The target is a bacterial SDR family oxidoreductase.

Target sequence: MNELRKAQRLRGKNVVIIGGSRGLGKTIVAATHAEGARVLAVARREQSLRQLAAEIPGVRVLALDAASEGAPAQVFETLLPDILVVCAGALPYMAPLVEQRWEQFSRNWNSDVKMSLLFSQAALTTPLPAGTTIMLISSGAAIGGSPLSGGYAGAKRTQMFLADYAQKESARLQLGLQFLALTPGRIMPETELGKAAIEAYASSLGLSPADFIKNMGAKVTTEDVANAVVTLASDSRERAGKTFLVSASGIELLS

Starting binder sequence: MSSIDDLEPKLYSLFMEEFDDDFDDEELEEFREQLSRMFAFGRKNGIDSPEFEEFFFDFLFFFLS

All structures and outcomes here come from computation, and none has been measured experimentally.

The first candidate is Ser3→Lys + Glu53→Lys + Asp58→Glu. Predicted affinity increases, and it becomes the parent for further changes. Glu58 keeps the hydrogen bonds to target Ser146 and Ser149, and its longer side chain also reaches Met94. Lys3 still touches target Ser204 but loses a hydrogen bond to it, and Lys53 gives up a salt bridge to target Arg186. The extra reach may outweigh these losses, though no change is isolated.

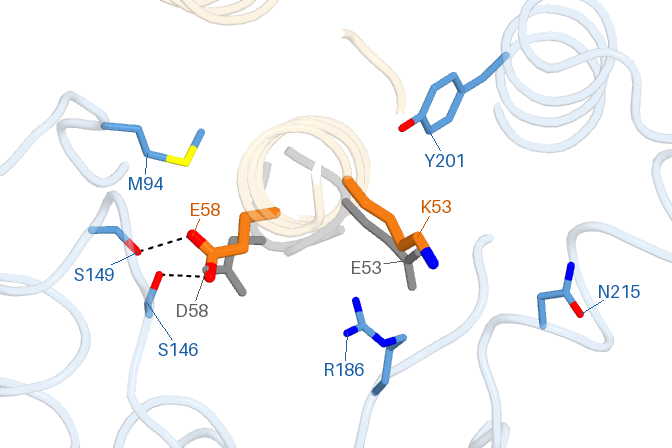
Asp58→Glu and Glu53→Lys with target Met94, Ser146, Ser149 and Arg186, showing old side chains in gray, new ones in orange and target residues in blue. Only one of the repeated predictions is pictured each time, with dashes for its possible hydrogen bonds; the discussion ignores those that don't recur across predictions.

Phe19→Leu + Phe55→Glu is expected to hurt, so the parent stays. Leu19 no longer reaches target Leu193. Glu55 trades contact with target Met94 for hydrogen bonds to Ser146, Ser149 and the Leu148 backbone, which may not repay the lost hydrophobic packing and the cost of partly burying a charge.

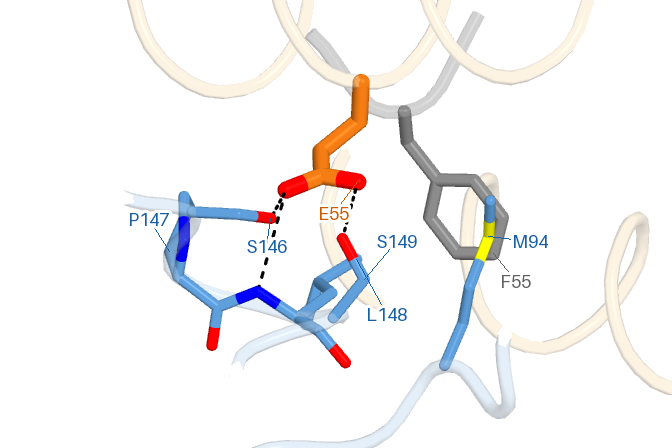
Phe55→Glu with target Met94, Ser146, Leu148 and Ser149.

With Glu30→Gln + Gln34→Asp + Phe62→Ile, predicted affinity is about the same, and nothing is kept. Gln30 rests against target Arg107, and Asp34 forms a salt bridge to it in place of hydrogen bonds to the Pro92 and Met94 backbone. Ile62 loses target Leu91 and Tyr152, while its backbone bonds to Arg22. Gains and losses appear to cancel.

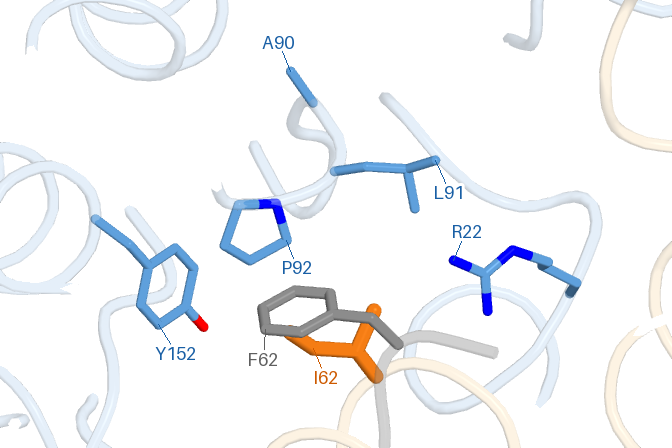
Phe62→Ile with target Arg22, Leu91, Pro92 and Tyr152.

Phe19→Leu + Gln34→Asp + Phe55→Glu leaves the modelled interface level with the parent and is set aside. Leu19 again loses target Leu193, and Glu55 bonds to target Ser146 and the Leu148 backbone. Only Asp34 distinguishes this from the second candidate, so its salt bridge to target Arg107 plausibly offsets that pair's cost.

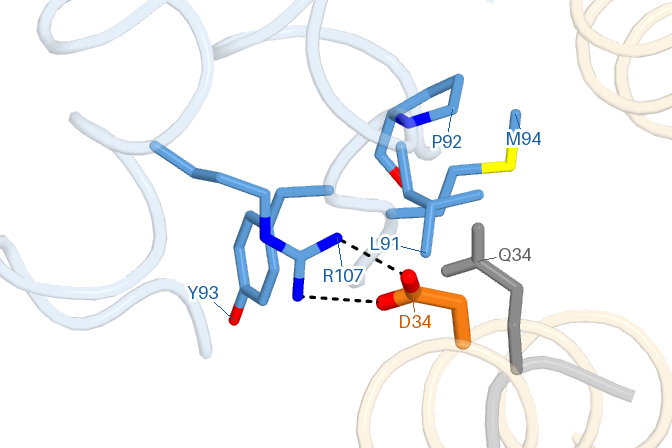
Gln34→Asp with target Pro92, Met94 and Arg107.

For Phe23→Ile + Glu30→Leu + Leu64→Pro, predicted affinity hardly moves, and the parent stands. Leu30 finds a hydrophobic partner in target Leu91, whereas Pro64 loses target Leu193, perhaps an even exchange. Binder position 23, in a loop, only grazes the target with either side chain.

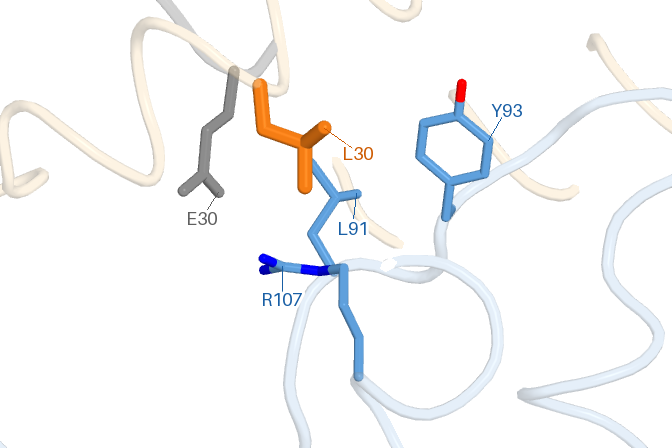
Glu30→Leu with target Leu91, Tyr93 and Arg107.

After Leu60→Met + Phe62→Ile, the modelled interface deteriorates, and both changes are dropped. Met60 exchanges target Ile198 for Gly194 and Ala197. Ile62 gains a backbone bond to target Arg22 but loses Leu91. A flexible methionine and a smaller, branched isoleucine may fit this face of the binder's third helix less snugly, and either could be responsible.

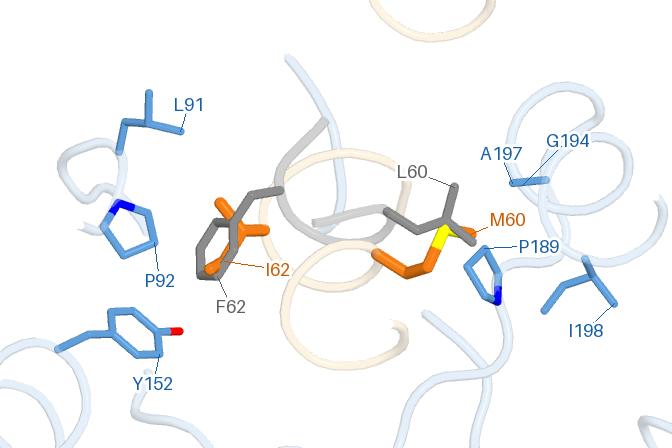
Leu60→Met and Phe62→Ile with target Leu91, Tyr152, Ala197 and Ile198.

Phe57→Leu + Ser65→Asn is expected to help and gives the new parent. Leu57 retains target Met216 but loses Ile198 and Phe212, while the terminal Asn65 only brushes the target. These contacts do not explain the gain. A smaller residue at 57 might let the binder settle differently, since its Ile47 and Leu60 gain packing against target Tyr201 and Ala197, respectively.

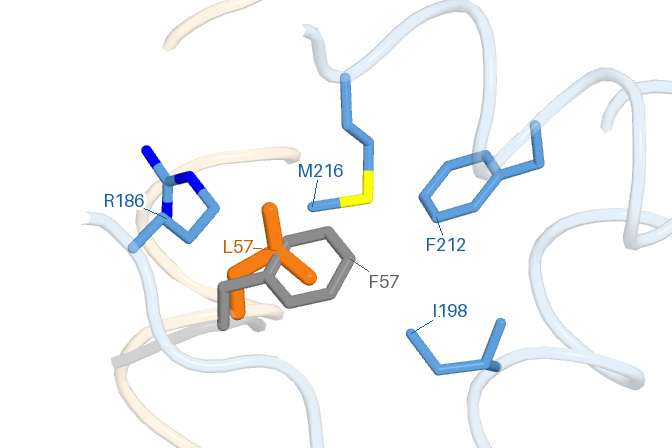
Phe57→Leu with target Arg186, Ile198, Phe212 and Met216.

With Leu7→Ile + Phe41→Leu, predicted affinity decreases sharply, and the candidate is discarded. In the binder's first helix, Leu7 lies against target Ala200, Tyr201 and Ser204, of which Ile7 reaches only Ser204. In the second helix, Leu41 loses the ring's contacts with target Pro96 and Leu148. Both replacements are hydrophobic, which suggests that shape and reach matter.

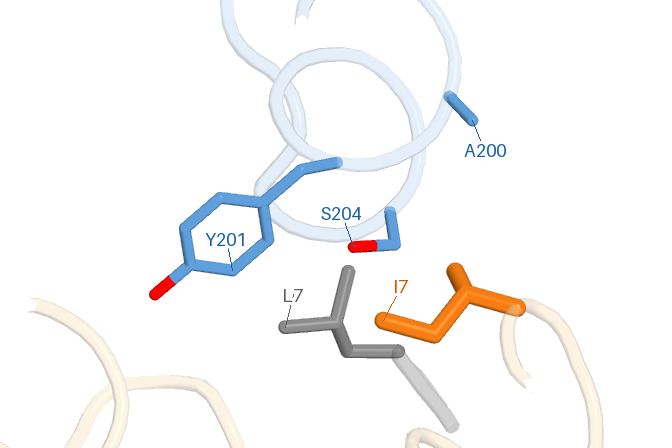
Leu7→Ile with target Ala200, Tyr201 and Ser204.

Pro9→Glu + Asp48→Glu makes little difference to predicted affinity and is not adopted. Binder position 9 has no lasting contact with the target, and loop position 48 only skims target Leu205 before and after, consistent with both being peripheral.

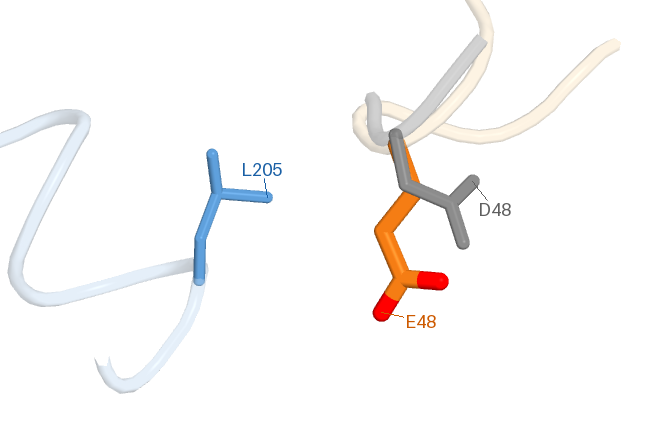
Asp48→Glu beside target Leu205.

Glu30→Gln + Glu54→Asp is expected to hurt, leaving the parent in place. Neutral Gln30 loses the salt bridge to target Arg107. Asp54 still touches target Pro147 but, being shorter, no longer pairs with Arg186. Losing these charge pairs is a likely cause.

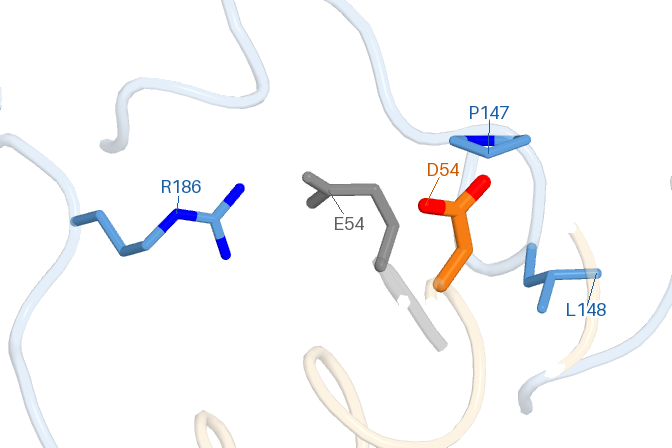
Glu54→Asp with target Pro147, Leu148 and Arg186.

Under Glu30→Gln + Met38→Leu + Phe61→Trp, the modelled interface holds steady, and the parent is retained. Gln30 touches target Arg107 without a salt bridge, and binder position 38 stays out of contact. Trp61 meets target Ile187 just as phenylalanine does, so the larger ring brings no evident benefit.

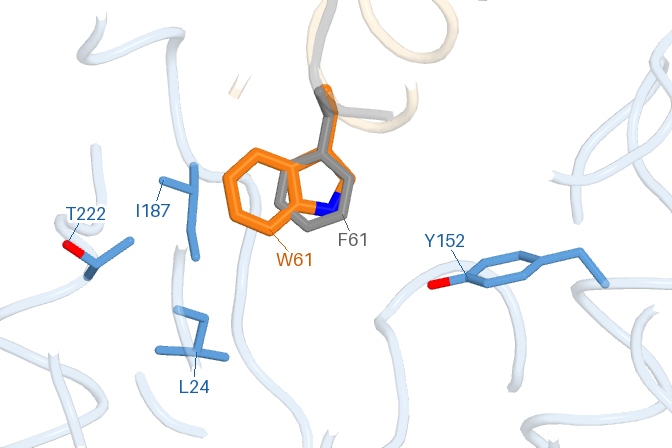
Phe61→Trp with target Leu24, Tyr152, Ile187 and Thr222.

Glu30→Gln + Arg37→Asn leaves predicted affinity essentially unchanged and is not carried forward. Asn37 preserves the bond to the target's Met94 backbone and replaces packing against Tyr93 with a hydrogen bond. Binder Glu33 takes over the salt bridge to target Arg107, possibly covering for Gln30.

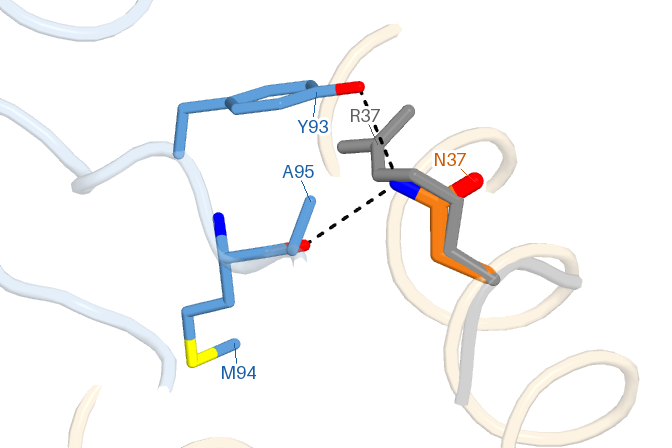
Arg37→Asn with target Tyr93, Met94 and Ala95.

With Leu7→Ile + Glu58→Lys + Leu60→Met, the modelled interface deteriorates badly, and all three are dropped. Ile7 again loses target Ala200 and Tyr201. Lys58 reverses the charge and forfeits the hydrogen bonds to target Ser146 and Ser149, while Met60 keeps its partners and adds target Gly194. Ile7 and Lys58 are the likelier culprits, although neither is tested alone.

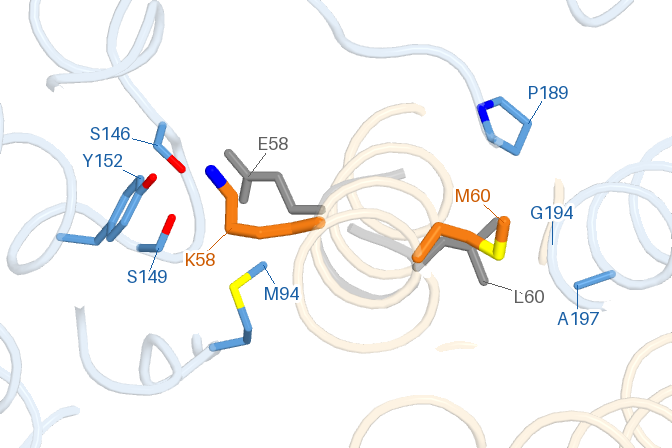
Glu58→Lys and Leu60→Met with target Ser146, Ser149, Gly194 and Ala197.

For Leu14→Met + Phe62→Met, predicted affinity decreases, so the parent continues. Met14 adds target Leu193 to its contact with Ala196. Met62 holds target Pro92 and Tyr152 but loses Met94, suggesting that a broad aromatic ring fills this site better than a thin chain.

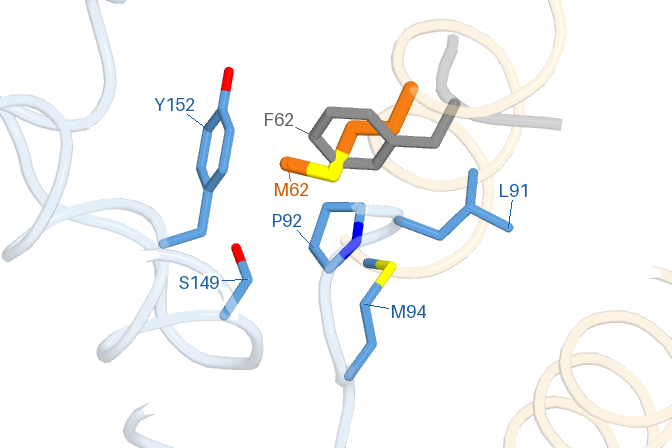
Phe62→Met with target Pro92, Met94 and Tyr152.

After Phe55→Gln + Phe63→Tyr, the modelled interface improves, and both changes enter the parent. Gln55 leaves target Met94, stays against Leu148, and hydrogen-bonds to Ser146, Ser149 and the Leu148 backbone. Glutamate makes similar bonds in earlier candidates without a gain, so a neutral amide may suit this loop better, though the accompanying changes differ. Tyr63 keeps target Leu91 and bonds to Arg22 through its own backbone.

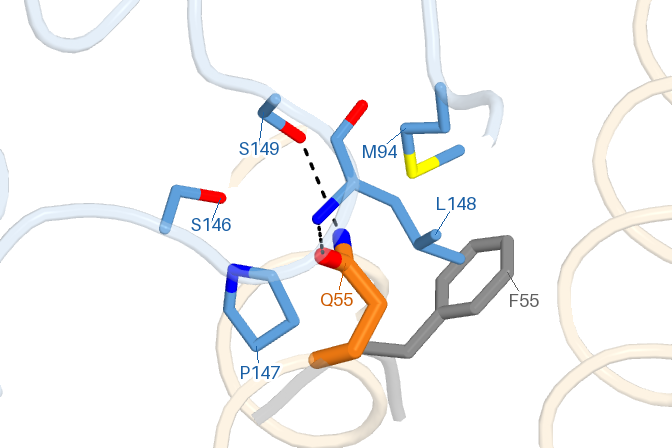
Phe55→Gln with target Met94, Ser146, Leu148 and Ser149.

Lys10→Glu + Gln34→Asp is expected to hurt and is rejected. Glu10 makes fuller contact with target Ala200. The shorter Asp34 keeps the bond to the target's Met94 backbone but loses that to Pro92. Here it forms no salt bridge to target Arg107, which may explain why this candidate fares worse than the others carrying Asp34.

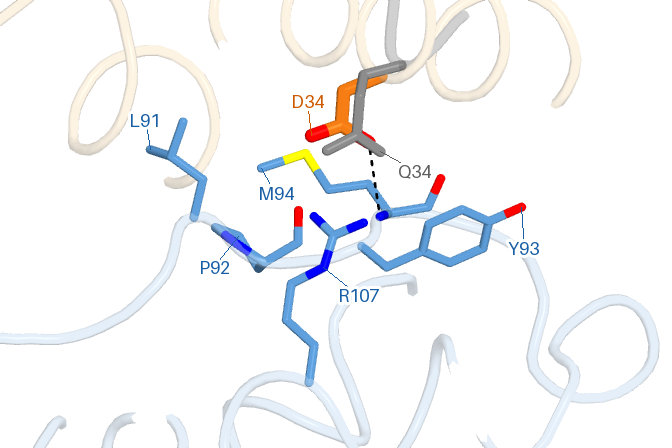
Gln34→Asp with target Pro92, Tyr93, Met94 and Arg107.

The best design carries Ser3→Lys + Glu53→Lys + Phe55→Gln + Phe57→Leu + Asp58→Glu + Phe63→Tyr + Ser65→Asn. Its predicted affinity is far above that of the start, and its interface is modelled with confidence.

Final binder sequence: MSKIDDLEPKLYSLFMEEFDDDFDDEELEEFREQLSRMFAFGRKNGIDSPEFKEQFLEFLFFYLN

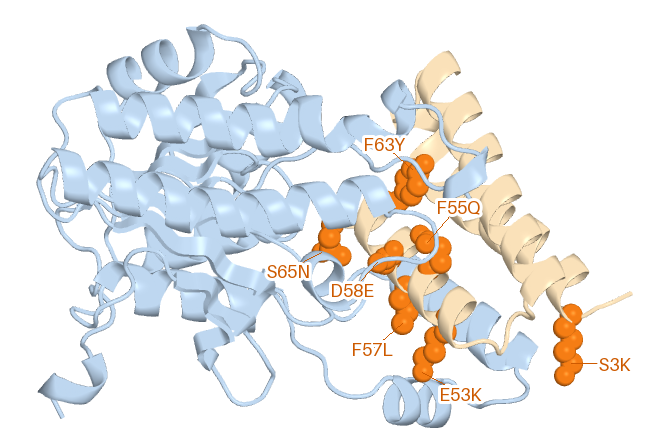
The final complex, with the target in pale blue, the binder in pale orange and side chains that differ from the start as orange spheres.

The predictions favor a binder whose third helix offers polar groups to the target's Ser146–Ser149 loop, with a neutral amide at 55 and glutamate at 58, alongside a glutamate at 54 long enough to reach target Arg186. Around these they favor hydrophobic side chains: Leu57 against target Met216, Leu60 against Ala197 and Ile198, and aromatic rings at 61, 62 and 63 against Ile187, Tyr152 and Leu91, respectively.

In the other helices, they favor binder Leu7 against target Ala200 and Tyr201, Phe19 against Leu193, Phe41 against Leu148, and Gln34 bonded to the Pro92 and Met94 backbone. Binder positions 9, 30, 38 and 48 appear more tolerant. Since every change is made in combination, the warnings are inferences: avoid above all isoleucine at 7, a smaller residue at 41 and a positive charge at 58, and be wary of shortening Glu54, placing methionine at 60 or removing the ring at 62.